The target is a PE-PPE domain-containing protein from Mycolicibacterium.

Target sequence: MVSTVLTLGGLNYGIADRVGKAMSGYASKADRVIVKYPQSASPKSIPAGVEALDLALRSALSNASGPIDVVAHSQGAEVVSEWLEQHARRPDAAPADRLRFILLGNPRRRFGGTGTRGLDGKPLRRTPDDTQYTVLDIARAYDGWCNGDGWPAEKLTMVKKARLLGGRFIDHLDYSDVNINTAQVRSRVGNTTYLVAP

Starting nanobody, numbered sequentially along the chain: EVQLVESGGGLVQPGGSLTLSCAASGFIVGIFHIAWYRQAPGKKRELVAGIRNNGKIKYMDSVKGRFTISRDNAKNSVYLQMNSLRAEDTAVYYCARFEYPNFGEAFADHWGQGTLVTVSS

Predicted complex (target, then binder):
């Protein structure tokens, strides 16, 4: 079967295609569909992304019989998180047995996600991990947005803390060498697997 | 490289038992879904049992209650305990990896070489 890969990039106003390079160009090796949304700091960006993702998923399910991946980086993973919150429990929810969500650098990650608070200072909701969908949530070890607690380290030294902060600007932007096959399993909750990659 | 290696096949009398092993290398077994298929001579491969990454299990009707699939994440392996074996269970048994929770044959992305199980008096 030929797989379809929907991609959602992070906050960059669409200027750079970081998700397209992720995982050794995984999305480029299949029928790729770019989910276009603002990718901006506007509070409207994520809601627009949810609408665009839902339309793209429904179209892909109608047009193909094979597997469908959704690969989302950074703000794109926040879009997927909201889509899961809004759509996973609906009676007309997309069938789970053909779908896989791959979240890269997800600031809303249940374990180690440290990056986001709303304008009111309150923490944003974490990605649901009680849905029917297969989700791989992958953090690079030094991406301080999604592995901010430094796992598997038991204590954060000042050096590691500084490295994680720097990783918000370096490791977070580059998921090109992530390999699903060899990523370390941190935890499994329901259908979600939390992974860490170097 | 991703590899799956089956072992534990052999000759067994009807009513007997065997344990098949599927040792995975090049990937962490608990990230993926794993299933056993079998192919009898002259027949199409058919699903026997599958275990999802979340631990949920599926069996074909004819083996339900007789076969048990399990996973050992520490050994990076999946097992098929086969009890009350019958002549119709004679087949080459294959372990396969699945990225999606659909155990249809076309969804498998890697296969082992197989291990022969012969149930004969």

Every structure and outcome here comes from computation, and none has been measured in an experiment.

## Round 1: N54H

N54H, in CDR2, is expected to hurt. The binder's Asn54 rests against target Asn191 and hydrogen-bonds to it, whereas the histidine variant has no reliable pose. The ring may fit this target loop less well than a small amide.

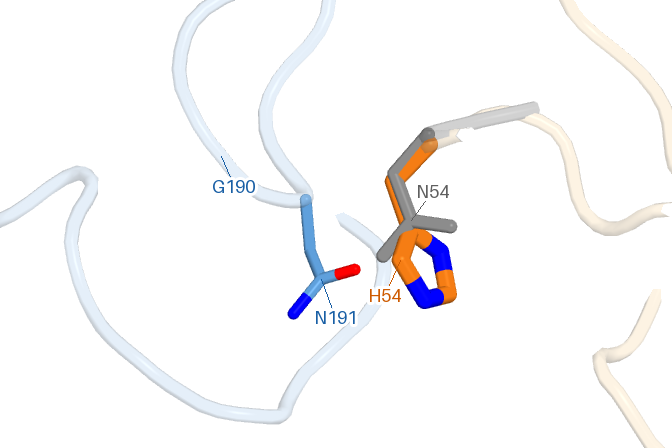
N54H beside target Gly190 and Asn191, with the old side chain gray, the new one orange and target residues blue. Throughout, dashed lines are the polar contacts of just the one model drawn; the text goes by what most predictions agree on, which may be fewer bonds.

## Round 2: N54F

By the score, N54F is far inferior to the parent sequence, and the complex cannot be modelled with confidence. Phenylalanine is bulkier than histidine and has no side-chain hydrogen bond to offer target Asn191, which may explain the larger penalty. The binder keeps Asn54.

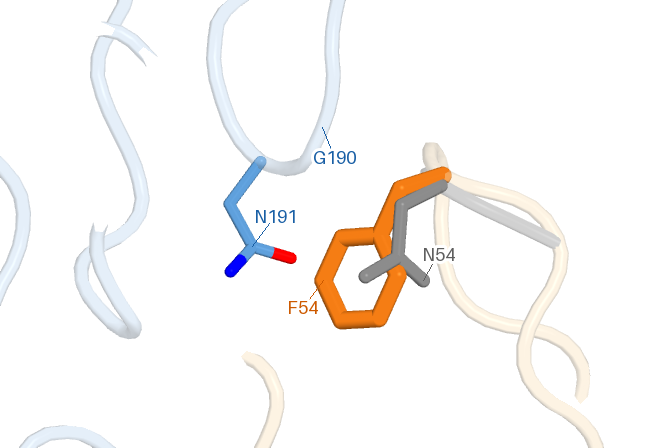
N54F with target Gly190 and Asn191.

## Round 3: N102M

The CDR3 mutation N102M is inferior by the score and is dropped. Binder Asn102 touches and hydrogen-bonds to Asp97, in a target helix. The variant's placement is uncertain, but methionine would have no donor for that carboxylate.

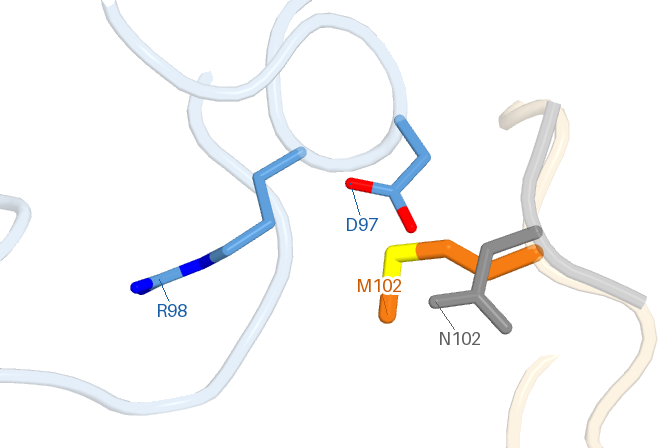
N102M near target Asp97 and Arg98.

## Round 4: N102R

N102R is expected to hurt. Arginine could in principle pair with target Asp97, yet no dependable pose emerges. Together with the methionine result, this suggests that a short polar side chain fits better than a long one, and binder Asn102 stays.

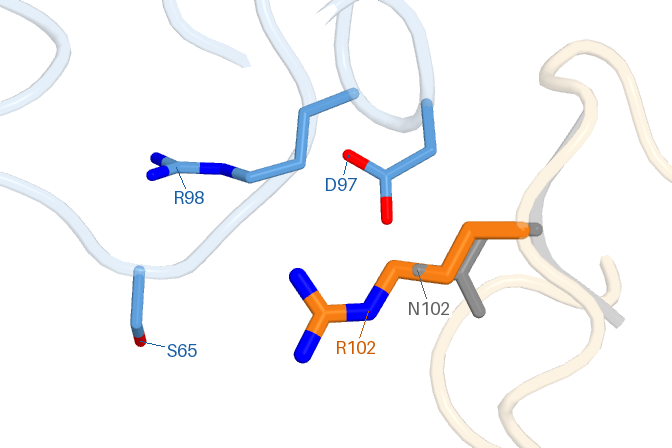
N102R with target Ser65, Asp97 and Arg98.

## Round 5: F107M

F107M, in CDR3, is about level with the parent sequence by the score and is not adopted. Binder Phe107 lies against target Met1 and Pro67, while methionine keeps only Pro67. Binder Asn54 also loses its packing against target Asn191. A flexible hydrophobic side chain seems an adequate substitute for the ring.

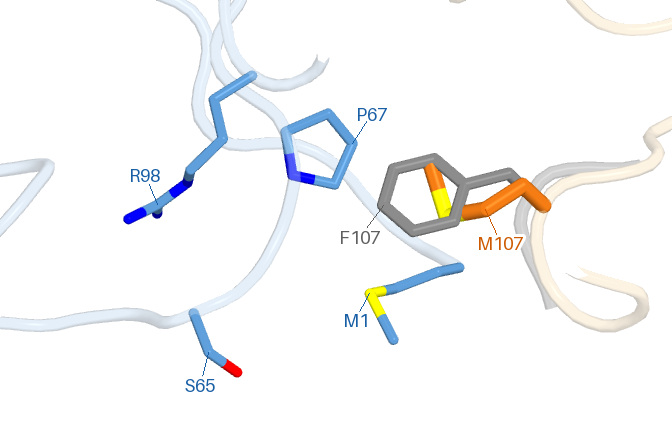
F107M among target Met1, Ser65, Pro67 and Arg98.

## Round 6: G26R+I28W+Y100W

G26R+I28W+Y100W is expected to hurt badly and is discarded. In the parent sequence, Gly26 grazes target Asn181 and Thr182, and Ile28 shares a backbone hydrogen bond with target Asn181 while touching Val185. Binder Tyr100 sits against target Pro67, Asp69 and Arg100, hydrogen-bonding to Asp69. Every mutation adds bulk, but the variant has no trustworthy pose and none can be blamed individually.

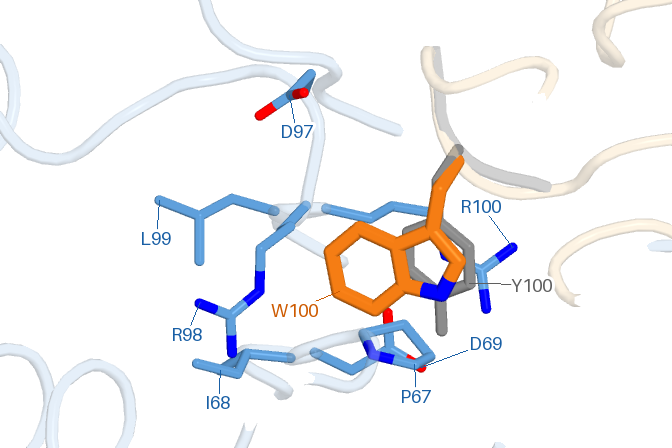
Y100W laid onto the parent's pose, with target Pro67, Asp69 and Arg100.

## Round 7: I31T+R52S+Y100W

I31T+R52S+Y100W is far inferior by the score, so the parent sequence stands. Binder Ile31 occupies a hydrophobic patch on the target's strands, formed by Leu136, Val185 and Leu195, while binder Arg52 has no lasting contact. The variant cannot be placed reliably. Threonine may cover the patch poorly, or the tryptophan shared with round 6 may crowd its site.

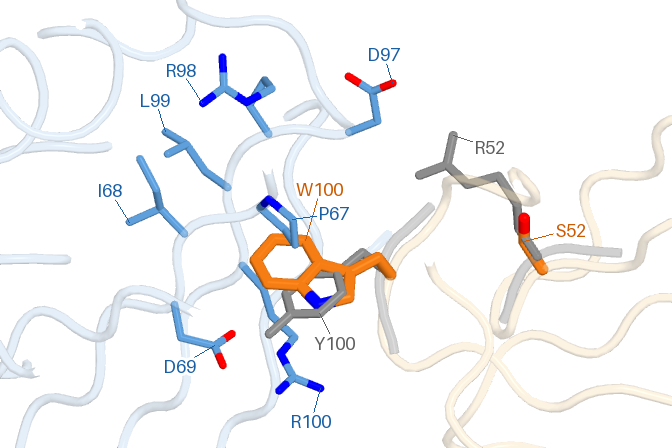
Y100W and R52S, with target Pro67 to Asp69 and Asp97 to Arg100.

## Round 8: D109S

D109S, in CDR3, is expected to help greatly and enters the parent sequence. Neither aspartate nor serine makes steady contact with the target. Elsewhere, binder Ile28 shifts from target Val185 to Thr182, and binder Phe107 gains target Arg98. Binder Asn54 and Glu99 lose their packing against target Asn191 and Arg100 respectively, although the Glu99 salt bridge survives. These contacts do not explain so large a gain, and an indirect effect on loop shape is one possibility.

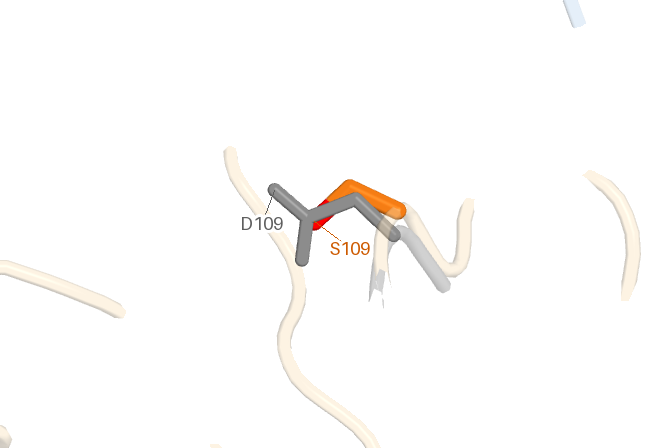
D109S, with no target residue close enough to draw.

## Round 9: E99W

The score rates E99W far inferior, and it is set aside. Binder Glu99 forms a salt bridge with Arg100 on a target strand. Tryptophan instead leans on target Arg100 and Ile180, and binder Phe107 picks up target Gly66. The added packing apparently cannot make up for putting a bulky ring in place of a charge partner.

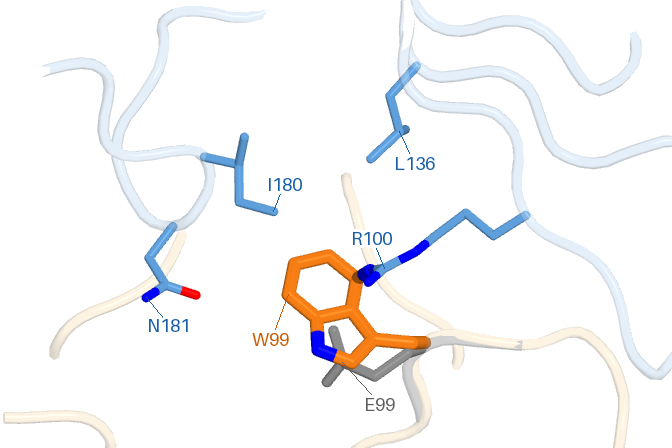
E99W with target Arg100, Leu136, Ile180 and Asn181.

## Round 10: Y100H

Y100H is superior by the score and is carried forward. Binder Tyr100 contacts target Pro67, Asp69, Leu99 and Arg100, with a hydrogen bond to Asp69. Histidine keeps that bond, adds one to the backbone of target Ile68, and nestles among target Pro67, Ile68, Arg98, Leu99 and Arg100. Its smaller ring, with two nitrogens available for hydrogen bonding, plausibly suits this partly polar site.

Nearby, binder Phe107 gains target Gly66. Binder Glu99 packs against target Arg100 again, but also comes close to the like charge of target Asp69.

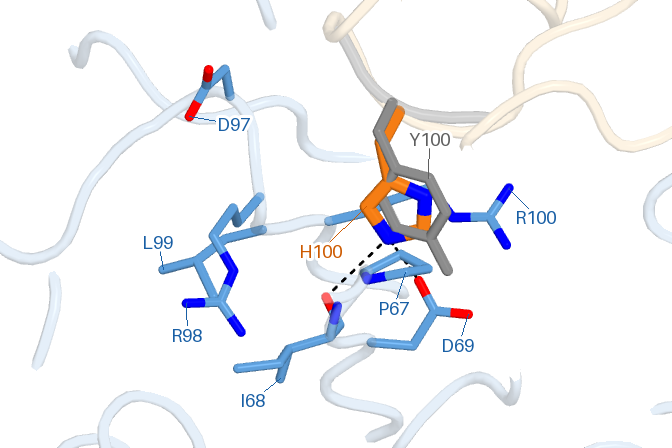
Y100H with target Pro67 to Asp69 and Asp97 to Arg100.

## Round 11: G30E+E99P+P101S

G30E+E99P+P101S is expected to help, and all three mutations join the parent sequence. In CDR1, Glu30 keeps the backbone hydrogen bond that glycine makes to target Arg188, adding a salt bridge to that arginine and contact with target Val185.

In CDR3, Pro99 gives up the salt bridge to target Arg100 but removes the like-charge approach to target Asp69. Binder Ser101 only brushes target Asp97, where proline sits in close contact. Binder His33 gains a hydrogen bond to target Thr134, and binder Asn102 a backbone bond to target Asp97, while binder Phe32 loses its packing against target Asn181. The new charge pair is an attractive explanation, but the credit belongs to the set.

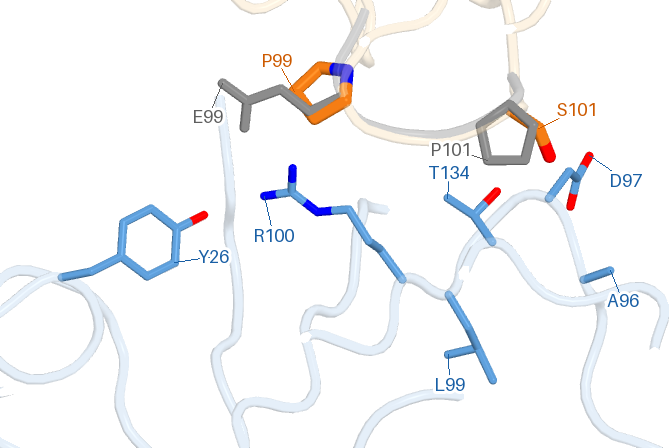
P101S and E99P with target Ala96, Asp97, Arg100 and Thr134.

## Round 12: I28T

I28T is expected to make little difference, and the parent sequence keeps isoleucine. Threonine loses the packing against target Thr182 but preserves the backbone hydrogen bond with target Asn181. The main chain may matter more than the side chain at this CDR1 position.

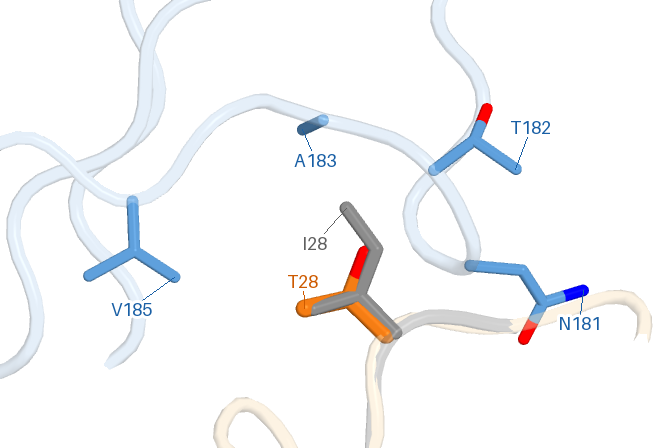
I28T beside target Asn181, Thr182, Ala183 and Val185.

## Round 13: P99R

P99R is inferior by the score and is not kept. Binder Pro99 hardly reaches target Arg100 and Thr134, whereas arginine presses against target Arg100 and brings two positive charges together. Repulsion probably outweighs the extra contact, including the return of binder Phe32 to target Asn181.

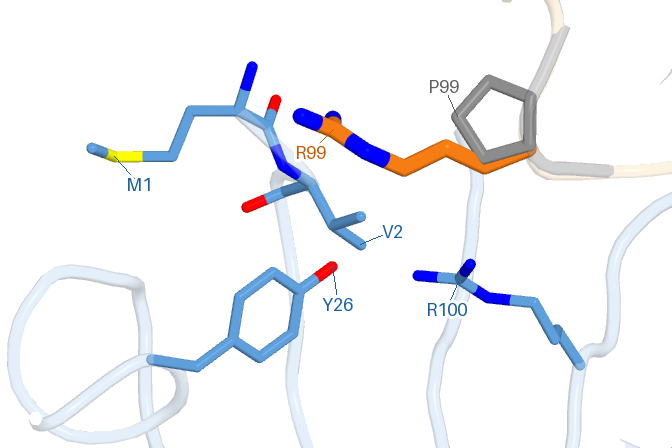
P99R with target Met1, Val2, Tyr26 and Arg100.

## Round 14: F27K+F32S+F107I

F27K+F32S+F107I is expected to hurt severely and is rejected. Binder Phe27 rests on target Asn181, binder Phe32 skims the surface nearby, and binder Phe107 covers target Gly66, Pro67 and Arg98. Without these rings, no convincing pose is found. Lost packing or altered loop shapes could be responsible, and the mutations cannot be separated.

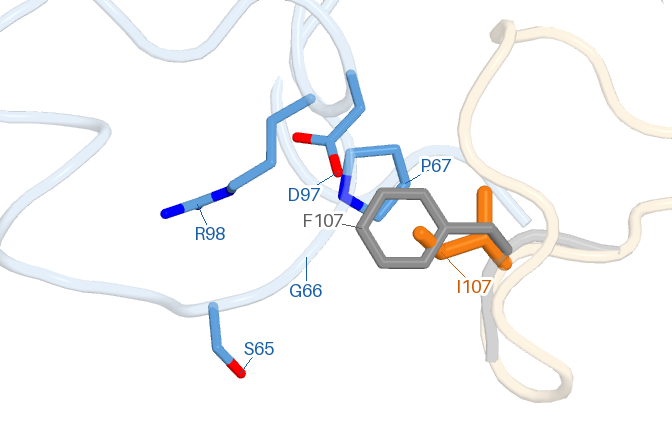
F107I laid onto the parent's pose, near target Gly66, Pro67 and Arg98.

## Round 15: I31Y+S101N+F107V

By the score, I31Y+S101N+F107V is far inferior, leaving the parent sequence unchanged. Binder Ile31 contacts target Leu136 and Leu195, while binder Ser101 is only lightly engaged. Tyrosine may be too large for that leucine patch, and valine too short to replace binder Phe107 against target Pro67. Both ideas are tentative, because the mutations come together and the variant's pose is unresolved.

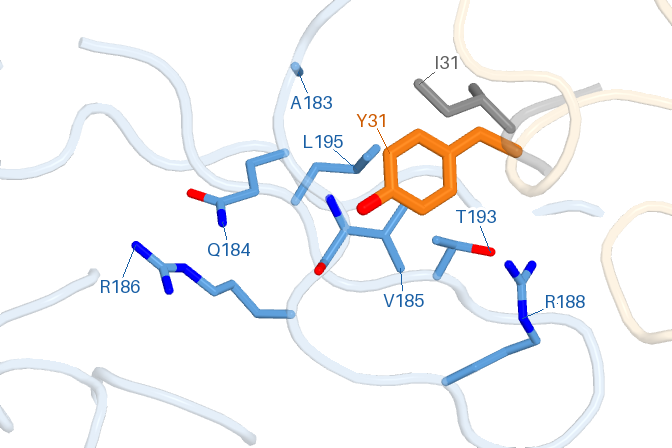
I31Y laid onto the parent's pose, with target Val185, Arg188 and Leu195.

## Round 16: P99E+H100Y+F107S

P99E+H100Y+F107S is expected to hurt greatly and is dropped. Binder Glu99 touches target Arg100 without recovering its salt bridge. Binder Tyr100 keeps the bond to target Asp69 but loses histidine's contacts with target Ile68 and Arg98. Binder Ser107 holds none of the phenylalanine's contacts, and binder Asn102 loses a hydrogen bond to target Asp97. The serine is plausibly costly, but the two reversions may share the blame.

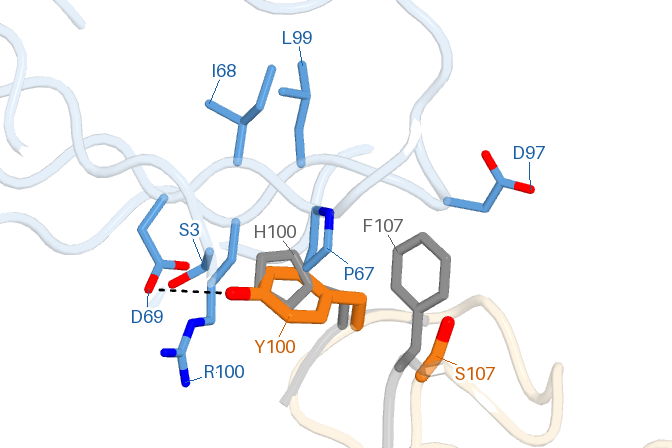
H100Y and F107S with target Pro67, Ile68, Asp69 and Arg100.

## Round 17: I31W

I31W is far inferior by the score, so isoleucine stays. Binder Ile31 lies against target Leu136 and Leu195. Tryptophan keeps Leu195 but leaves Leu136 and spreads along target Asn181 to Val185. Binder Glu30 loses target Val185, and binder His33 loses its bond to target Thr134, although a like-charge approach between binder Arg71 and target Arg188 also disappears. The large ring seems to buy its wider contact by unsettling its neighbours.

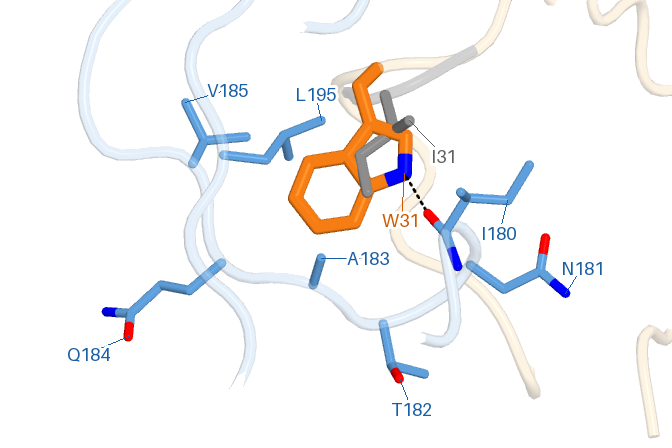
I31W with target Ile180 to Val185 and Leu195.

## The resulting design

The best design carries G30E+E99P+Y100H+P101S+D109S. It is far superior to the start by the score, and its interface is predicted with confidence.

Final sequence: EVQLVESGGGLVQPGGSLTLSCAASGFIVEIFHIAWYRQAPGKKRELVAGIRNNGKIKYMDSVKGRFTISRDNAKNSVYLQMNSLRAEDTAVYYCARFPHSNFGEAFASHWGQGTLVTVSS

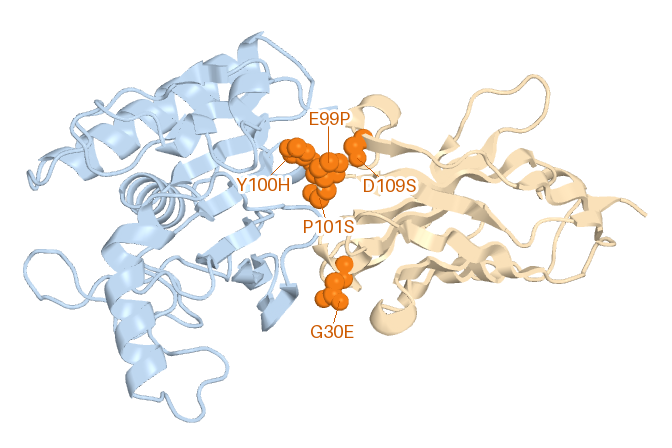
The whole final complex, with the target pale blue, the binder pale orange and side chains that differ from the start as orange spheres.

In the binder's CDR1, the predictions favor a medium-sized hydrophobic residue at 31 against target Leu136 and Leu195. Glutamate at 30 pairs with target Arg188, though it is tested only in combination. Binder Phe27, Arg97 and the backbone of residue 28 hold target Asn181, while binder His33 bonds to target Thr134. In CDR2, asparagine at 54 is preferred for hydrogen bonding to target Gly190 and Asn191.

In CDR3, they favor histidine at 100 for target Ile68 and Asp69, asparagine at 102 for target Asp97, and a sizeable hydrophobic side chain at 107 over target Pro67. Serine is strongly preferred to aspartate at 109, despite making no steady contact.

The predictions argue against tryptophan at binder positions 31 and 99, rings at 54, long side chains at 102, and a positive charge at 99 facing target Arg100.